# An antibody Fv against a helical face of a WXG100 protein

The surface covered by this antibody Fv consisted of two helical stretches and part of the loop between them. It belonged to a WXG100 family type VII secretion target from Actinomycetes.

Target sequence: MNATQGMNVEEVRRMANQLRDAAEEITRIEQELTSGLEEVDWTGPDADRFRGEWSGEMVPALQQVRKAVEELGQTADSNAAEQEATSS

Starting Fv: VH: QVQLVESGGGLVKPGGSLRLSCAASGFIRSLPYLNWVRQAPGKGLEWVGRILSKTNGYTTDHAAPVKGRFAISRDDSENTLYLQMNSLKTEDTAVYYCTTILRVYDDNNERQYVVWGQGTMVTVSS VL: DIQMTQSPSSLSASVGDRVTITCRAGQSVRNLFNWYQQKPGKAPKLLIYAADKLQSGVPSRFSGSGSGTDFTLTISSLQREDFATYYCQQRRKGLSFGGGTKVEIK

Co-folded model of the target and the binder:
């Protein structure tokens, strides 16, 4: 297929950068909330349950989204690089 | 694999000032706090202070011996942590480290890594 | 600031010995507690995090136990490369370090 018909390489590269930035932002949010939960002076059964739900359920979900976003960024970069090589 | 590198150490007279830098090879704005730790020759590890993220207003905390004399700042766009040291005393002579904690997740298992720089020597002497 | 009382300050031991180092926090730090090994001229190396979790690449002869205020580092069979200074650290409120335990060859 012709590169000019299937892809704007510069727009795809810009999207790949945005996906990497989004993955980094997910990391930042997760680590800030995890650290805030560690530092807060909150004890008892409700605090224990919340910490367990955060670490056992919410963090894994955030990490799955982060991984998917990173993989999309890598795929976009690879496709743009392949298209650029075949266009020249 | 974050790496931290301290710089700016040297010889300074009592009463003088010095600014240390800690350059990171990775993105530091995802790090909720960054620390300075020092170790005087032949002595144990001593916490100097920390700075929180932008979301937490870059709030700083300092150990009592340095409060009012040292200031911590971070430039997230340059991935750099700073320690401004003023009114230096001979008891501030030490190797200064920057350090942070990284959390890594592998199949729902959290692993923690503590990253330390190599340190930079500050000598305060007449 | 949370005081960390580490003992002993030094000990002498032979290869093969079981070594135990203790640390007491002035208030509960839950499991926000680490053990480090430091050799002369080097930055500290993390051994144990979250009180009892072995860091990747650290030999299984090292173990940690405890929670709250009382913590223990154990080396089940001391090796030549284990002669170093060990530090406990809390990270619940700021960072505080124990005074260190120097483990020397007998």
């Amino acid at each position: 297929m012709n590169a000019t018909q299937g892809m704007n390489v510069e727009e795809v590269r810009r999207m790949a950068n945005q996906l990497r930035d989004a993955a980094e932002e997910i990391t930042r949010i997760e680590q800030e909330l995890t650290s805030g939960l560690e530092e807060v002076d909150w004890t008892g059964p409700d605090a224990d349950r919340f910490r367990g739900e955060w670490s056992g359920e919410m963090v894994p979900a955030l990490q799955q989204v982060r991984k998917a976003v990173e993989e999309l960024g890598q795929t976009a970069d690879s496709n743009a690089a392949e298209q650029e090589a075949t266009s020249s | 694999q974050v790496q931290l590198v301290e710089s700016g150490g040297g010889l300074v007279k009592p009463g003088g000032s010095l600014r240390l830098s800690c350059a990171a090879s990775g993105f530091i704005r995802s790090l909720p706090y960054l620390n300075w730790v020092r170790q005087a020759p032949g002595k144990g590890l001593e916490w100097v202070g920390r700075i929180l993220s932008k979301t937490n207003g870059y709030t700083t905390d300092h150990a009592a011996p340095v409060k009012g004399r040292f200031a911590i700042s971070r430039d997230d766009s340059e991935n750099t942590l700073y320690l401004q040291m003023n009114s230096l005393k001979t008891e501030d002579t030490a190797v200064y480290y920057c350090t942070t904690i990284l959390r890594v997740y592998d199949d729902n298992n959290e692993r923690q890594y503590v990253v330390w720089g190599q340190g930079t020597m500050v000598t305060v002497s007449s | 600031d949370i005081q960390m009382t580490q003992s002993p300050s030094s000990l002498s031991a032979s290869v093969g010995d079981r070594v135990t180092i203790t640390c007491r926090a002035g208030q509960s730090v839950r499991n926000l507690f680490n053990w480090y090994q430091q050799k002369p001229g080097k930055a500290p190396k993390l051994l144990i995090y979250a009180a009892d979790k072995l860091q990747s690449g650290v030999p299984s002869r090292f173990s940690g136990s405890g929670s709250g205020t009382d913590f223990t580092l154990t080396i089940s069979s001391l090796q030549r490369e284990d002669f170093a200074t060990y530090y406990c650290q809390q990270r619940r409120k700021g960072l505080s370090f124990g005074g260190g335990t120097k483990v020397e060859i007998k």

All structures and binding outcomes described here were computed rather than measured. Residues were numbered sequentially along each chain, not by an antibody convention. Each step applied changes to the current lead, the best design up to that point.

## 1. Heavy-chain L102->I + R103->Y

These neighbours lay in CDR-H3. Their original contacts were unknown, because the starting Fv could not be placed reliably on the target. Owing to the paired changes, the predicted complex strengthened, and the variant became the current lead.

Y103 lay against target Q31, T34, S35 and E38, hydrogen-bonding to E38 and, through its backbone, to Q31. I102 only grazed Q31. A tyrosine ring spanning the helix surface offered a plausible explanation, although the changes were not tested separately.

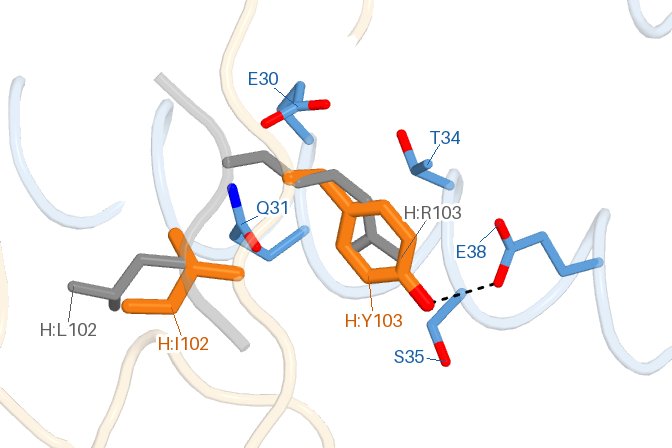
Heavy-chain L102->I + R103->Y near target Q31, T34, S35 and E38, with old side chains gray, new ones orange and target residues blue. In every panel, a dashed line is a polar contact in that particular model; the discussion ignores those that don't recur across predictions.

## 2. Heavy-chain Y103->S

Serine replaced the tyrosine that covered target Q31, T34, S35 and E38. The variant's predicted binding underperformed the current lead, and tyrosine stayed.

No dependable bound arrangement emerged. Serine kept a hydroxyl group but probably lacked the reach and packing surface of the ring.

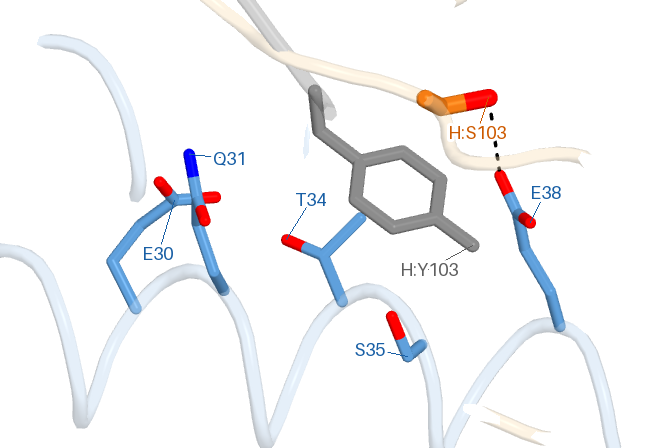
Heavy-chain Y103->S beside target Q31, T34, S35 and E38.

## 3. Heavy-chain I101->R

I101, in CDR-H3, made only glancing contact with target Q31. Arginine there yielded a binder expected to grip the target more firmly than the current lead, and it was kept.

R101 formed a salt bridge with target E39. Heavy-chain Y33 also gained packing and a hydrogen bond there, while heavy-chain R50 lost its bridge to that glutamate. The long, positive side chain apparently put an underused position within reach of an acidic partner.

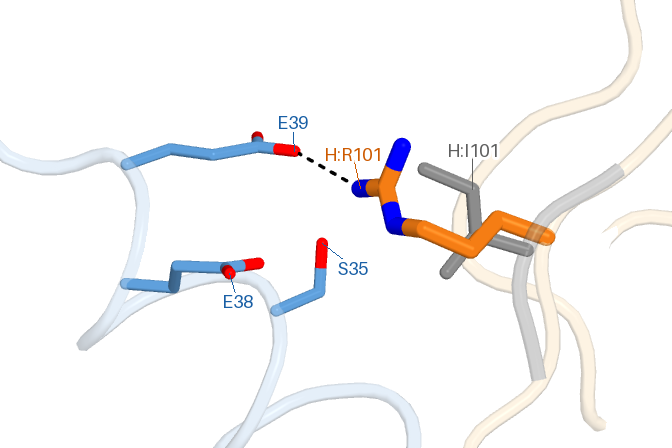
Heavy-chain I101->R with target S35, E38 and E39.

## 4. Heavy-chain R101->K + Y103->N

R101 paired with target E39, while Y103 rested on the helix and hydrogen-bonded to target Q31 and E38. With both replaced, the modelled complex weakened, and neither change was kept.

K101 bridged to E38 instead of E39. N103 hydrogen-bonded to Q31 but did not reproduce the ring's packing. Either the shifted charge pair or the lost surface could have been responsible.

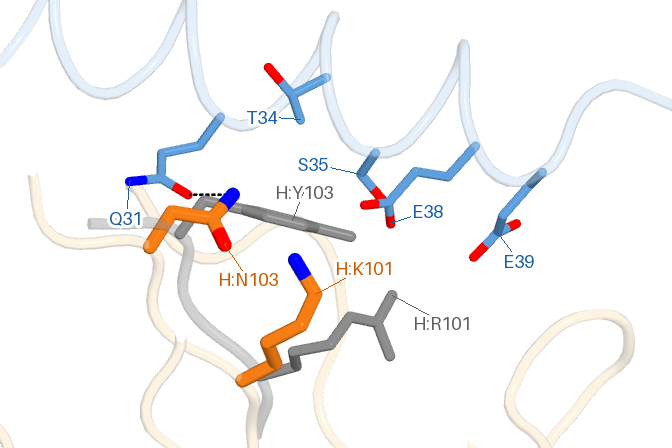
Heavy-chain R101->K + Y103->N near target Q31, T34, S35, E38 and E39.

## 5. Heavy-chain N56->R

N56, in CDR-H2, hydrogen-bonded to target E32. In computed binding, the arginine variant outperformed the current lead and replaced it.

R56 formed salt bridges with target E32 and E39, along with hydrogen bonds to S35 and the E32 backbone. Arginine probably suited the site because its broad, charged tip could link glutamates two helical turns apart.

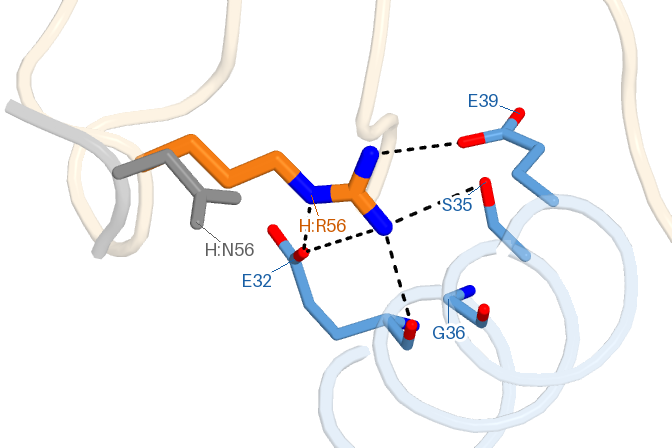
Heavy-chain N56->R facing target E32, S35, G36 and E39.

## 6. Heavy-chain R56->I

Isoleucine replaced the arginine that engaged target E32, S35 and E39. This yielded a binder predicted to hold the target far less firmly than the current lead, so R56 remained.

The variant could not be positioned with confidence. A short, branched hydrocarbon offered neither charge nor hydrogen bonds, which presumably made it a poor match for this polar patch.

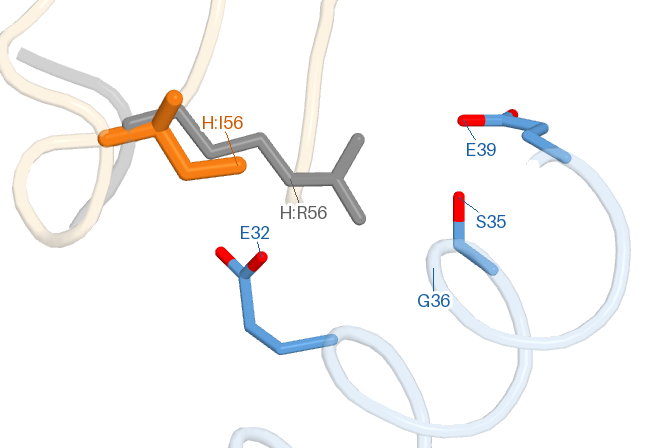
Heavy-chain R56->I, laid onto the earlier design's pose, near target E32, S35 and E39.

## 7. Light-chain R91->G

R91, in CDR-L3, formed salt bridges with target E38 and E39. Owing to the change to glycine, the predicted complex weakened, and arginine was retained.

G91 made no lasting contact with the target, and heavy-chain Y33 lost its packing against E39. Heavy-chain R101 picked up a bridge to E38, but this apparently could not make up for the missing light-chain charge.

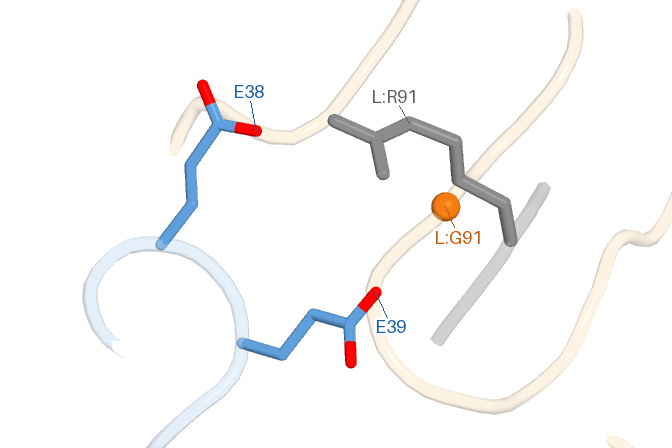
Light-chain R91->G beside target E38 and E39.

## 8. Heavy-chain R101->P

Proline replaced the CDR-H3 arginine paired with target E39. The variant's modelled binding fell short of the current lead, and it was set aside.

P101 had no persistent target contact, and heavy-chain Y33 lost its hold on E39, although heavy-chain R50 regained its bridge. This largely reversed the exchange in step 3, suggesting that R101 both supplied charge and helped Y33 engage. Proline may also have constrained the loop.

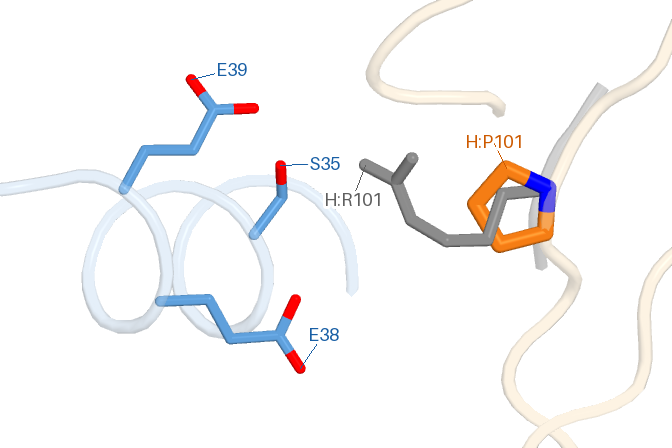
Heavy-chain R101->P with target S35, E38 and E39.

## 9. Heavy-chain I28->M + S30->T

In CDR-H1, I28 had no stable contact with the target, whereas S30 rested against target T27 and R28. Together the changes yielded a binder expected to grip more firmly than the current lead, and both were carried forward.

M28 remained out of contact, and T30 kept the same partners as serine. Heavy-chain R29 gained a salt bridge with target D21, while heavy-chain R56 lost hydrogen bonds. The loop may have settled differently, but the contacts did not clearly explain the gain or assign it to either change.

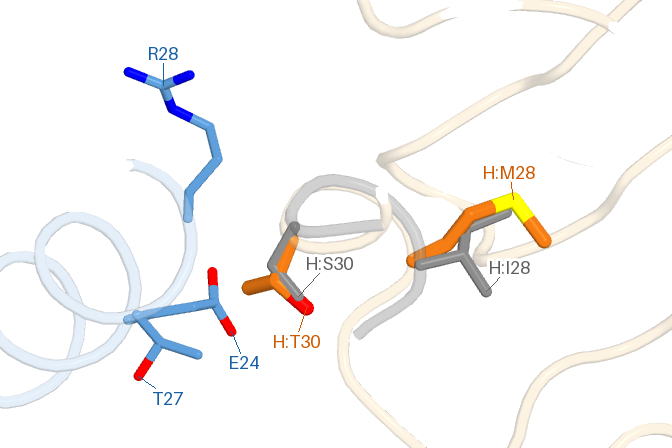
Heavy-chain I28->M + S30->T near target E24, T27 and R28.

## 10. Heavy-chain T30->F

T30 sat against target T27 and R28. With phenylalanine in its place, the computed complex weakened, so threonine stayed.

F30 kept those contacts and also reached target E24, but neighbouring heavy-chain R29 lost its salt bridge and hydrogen bond to target D21. The bulky ring probably gained surface at the expense of its neighbour's polar contacts.

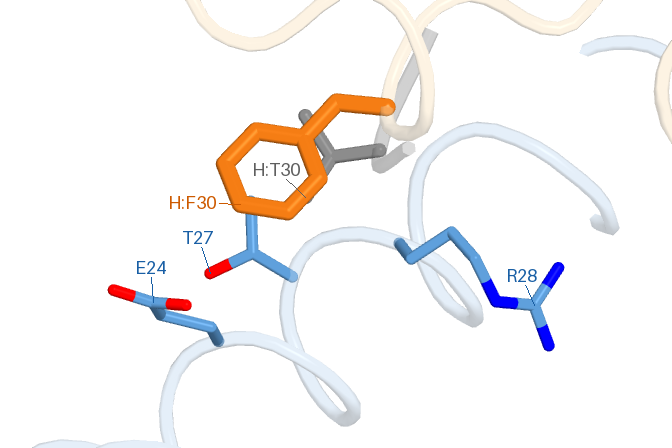
Heavy-chain T30->F beside target E24, T27 and R28.

## 11. Heavy-chain Y105->I

Y105, in CDR-H3, leaned on target S55 and V59 in the second helical stretch. The isoleucine variant's predicted binding underperformed the current lead, and the change was dropped.

I105 touched target V59 and Q63 but not S55. Farther away, heavy-chain R29 lost target D21 and approached the like charge of target R28. The smaller, branched side chain may have altered how the whole Fv was seated.

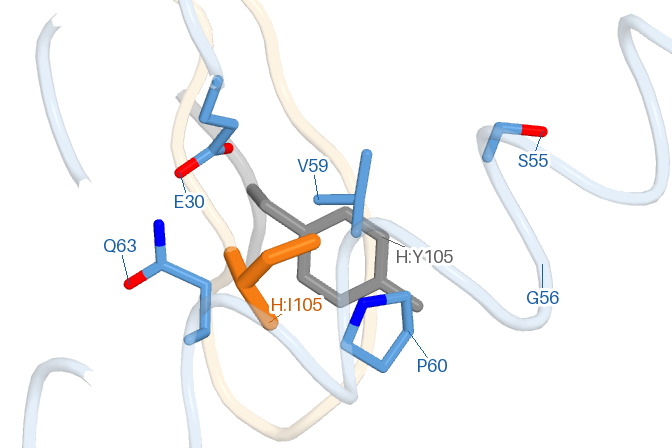
Heavy-chain Y105->I among target S55, V59, P60 and Q63.

## 12. Heavy-chain E110->I

E110, in CDR-H3, only brushed target T34. Isoleucine yielded a binder modelled to hold the target more firmly than the current lead, and it was adopted.

I110 packed against target T34 and S55, touching both helical stretches. The gain likely came from this added packing, from removing a negative charge near an acidic surface, or from both.

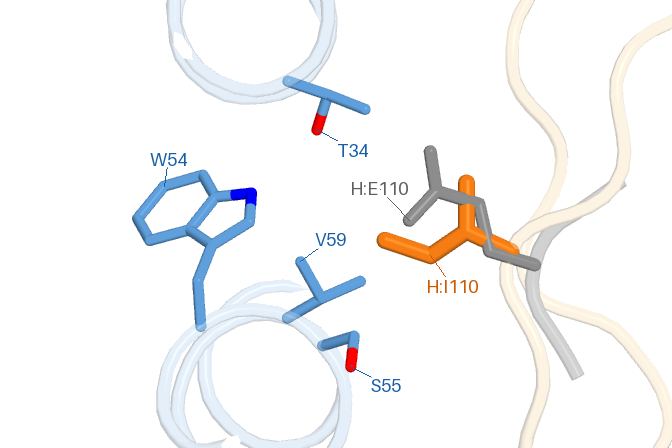
Heavy-chain E110->I near target T34, W54, S55 and V59.

## 13. Heavy-chain S53->K + light-chain R92->N

Heavy-chain S53, in CDR-H2, hydrogen-bonded to target E32, and light-chain R92, in CDR-L3, formed a salt bridge with D41 in the target's loop. Owing to these changes, the predicted complex weakened greatly, and both were discarded.

K53 packed against E32 and formed a salt bridge with it, but heavy-chain R56 lost its own bridge there. N92 had no steady partner, although light-chain R30 took up D41. Competition for E32 and the loss of R92 were both plausible causes, which this step could not separate.

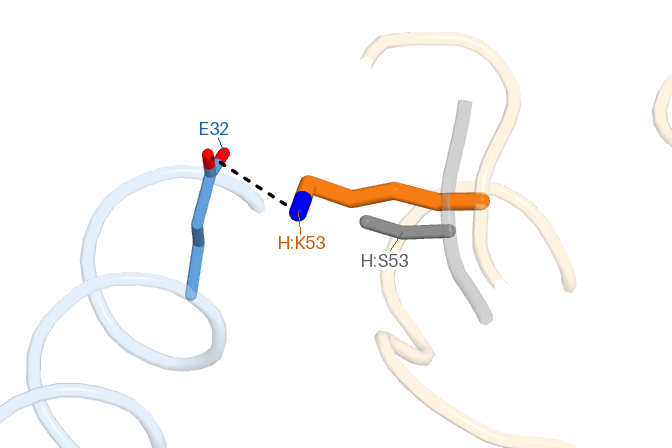
Heavy-chain S53->K beside target E32.

## 14. Heavy-chain F27->Y

F27, in CDR-H1, lay against target E24. The tyrosine variant's computed binding roughly paralleled that of the current lead, which kept phenylalanine.

Y27 packed against the same glutamate. The shared ring seemed to provide the contact, and the added hydroxyl made no hydrogen bond to the target.

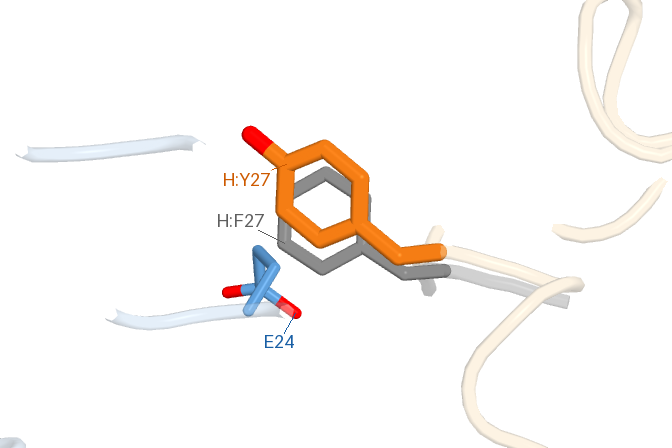
Heavy-chain F27->Y next to target E24.

## 15. Heavy-chain Y103->G

Y103 covered target Q31, T34, S35 and E38. Glycine yielded a binder predicted to grip far less firmly than the current lead, and tyrosine was retained.

At this position only the backbone hydrogen bond to Q31 survived. Heavy-chain Y105 and I110 also lost their packing against target V59 and T34, respectively. The ring therefore seemed to support the surrounding loop as well as its own contacts, and glycine's flexibility may have compounded the loss.

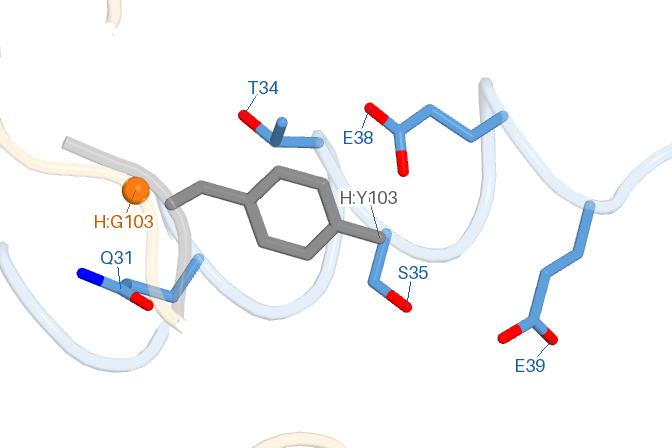
Heavy-chain Y103->G with target Q31, T34, S35 and E38.

## 16. Heavy-chain S53->N

S53 hydrogen-bonded to target E32. With asparagine in its place, the modelled complex stayed about as strong as before, and the current lead was unchanged.

N53 also hydrogen-bonded to E32, so one neutral donor apparently stood in for another.

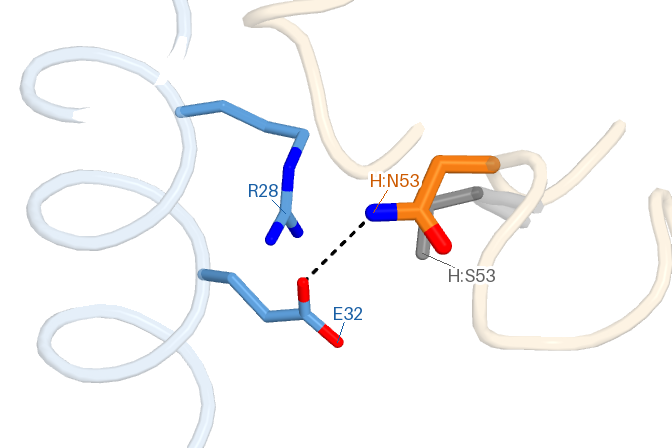
Heavy-chain S53->N near target R28 and E32.

## 17. Heavy-chain S53->M

Methionine replaced the same serine, the partner of target E32. The variant's predicted binding about matched the current lead, and serine stayed.

M53 traded the hydrogen bond for packing against target R28 and E32. The position thus appeared tolerant of different neutral side chains. This cast suspicion on the loss of light-chain R92 in step 13, although lysine's charge was never tested alone.

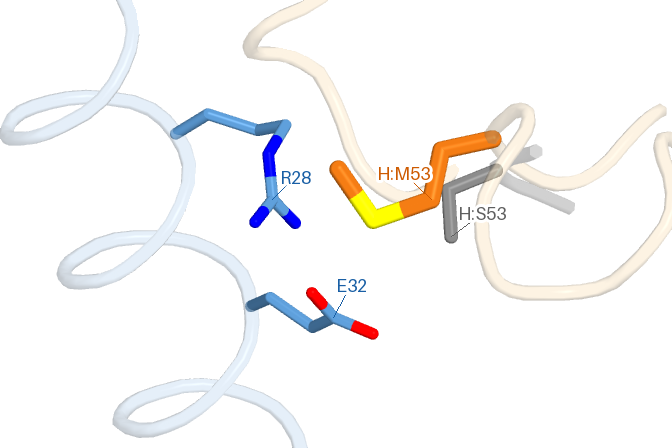
Heavy-chain S53->M near target R28 and E32.

## The resulting design and the target's preferences

The best design arose in step 12, and its predicted binding was far better than that of the starting Fv, with a confidently modelled interface. It carried heavy-chain I28->M + S30->T + N56->R + I101->R + L102->I + R103->Y + E110->I, with the light chain unchanged.

Final Fv: VH: QVQLVESGGGLVKPGGSLRLSCAASGFMRTLPYLNWVRQAPGKGLEWVGRILSKTRGYTTDHAAPVKGRFAISRDDSENTLYLQMNSLKTEDTAVYYCTTRIYVYDDNNIRQYVVWGQGTMVTVSS VL: DIQMTQSPSSLSASVGDRVTITCRAGQSVRNLFNWYQQKPGKAPKLLIYAADKLQSGVPSRFSGSGSGTDFTLTISSLQREDFATYYCQQRRKGLSFGGGTKVEIK

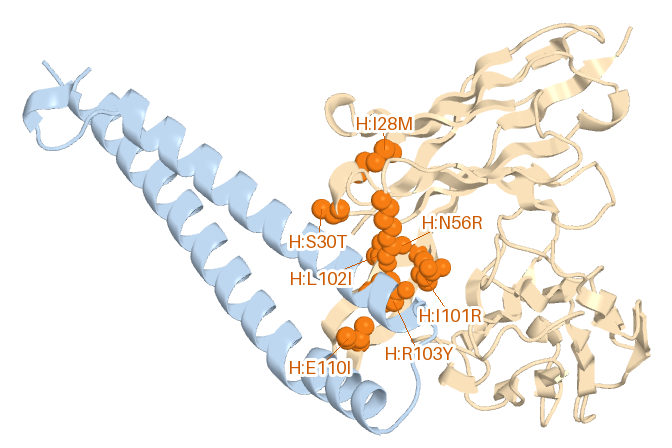
The whole final complex, with the target pale blue, the binder pale orange and side chains that differ from the start as orange spheres.

The predictions favored arginines placed against the target's acidic side chains. Heavy-chain R56 and R101 and light-chain R91 converged on target E39, with R56 also reaching target E32 and R91 reaching target E38. At the edges, heavy-chain R29 paired with target D21 and E24, and light-chain R92 with target D41, though neither arginine was tested alone.

They also favored close packing from CDR-H3. Tyrosine at heavy-chain 103 covered the target helix from Q31 to E38, tyrosine at 105 lay near target V59, and isoleucine rather than glutamate at 110 met target T34 and S55. Heavy-chain 30 suited a small side chain, while heavy-chain 27 accepted either aromatic ring tried and heavy-chain 53 accepted serine, asparagine or methionine.

The changes to avoid, by these predictions, were removing the arginines around target E39, shrinking heavy-chain Y103 or Y105, and placing a bulky ring at heavy-chain 30.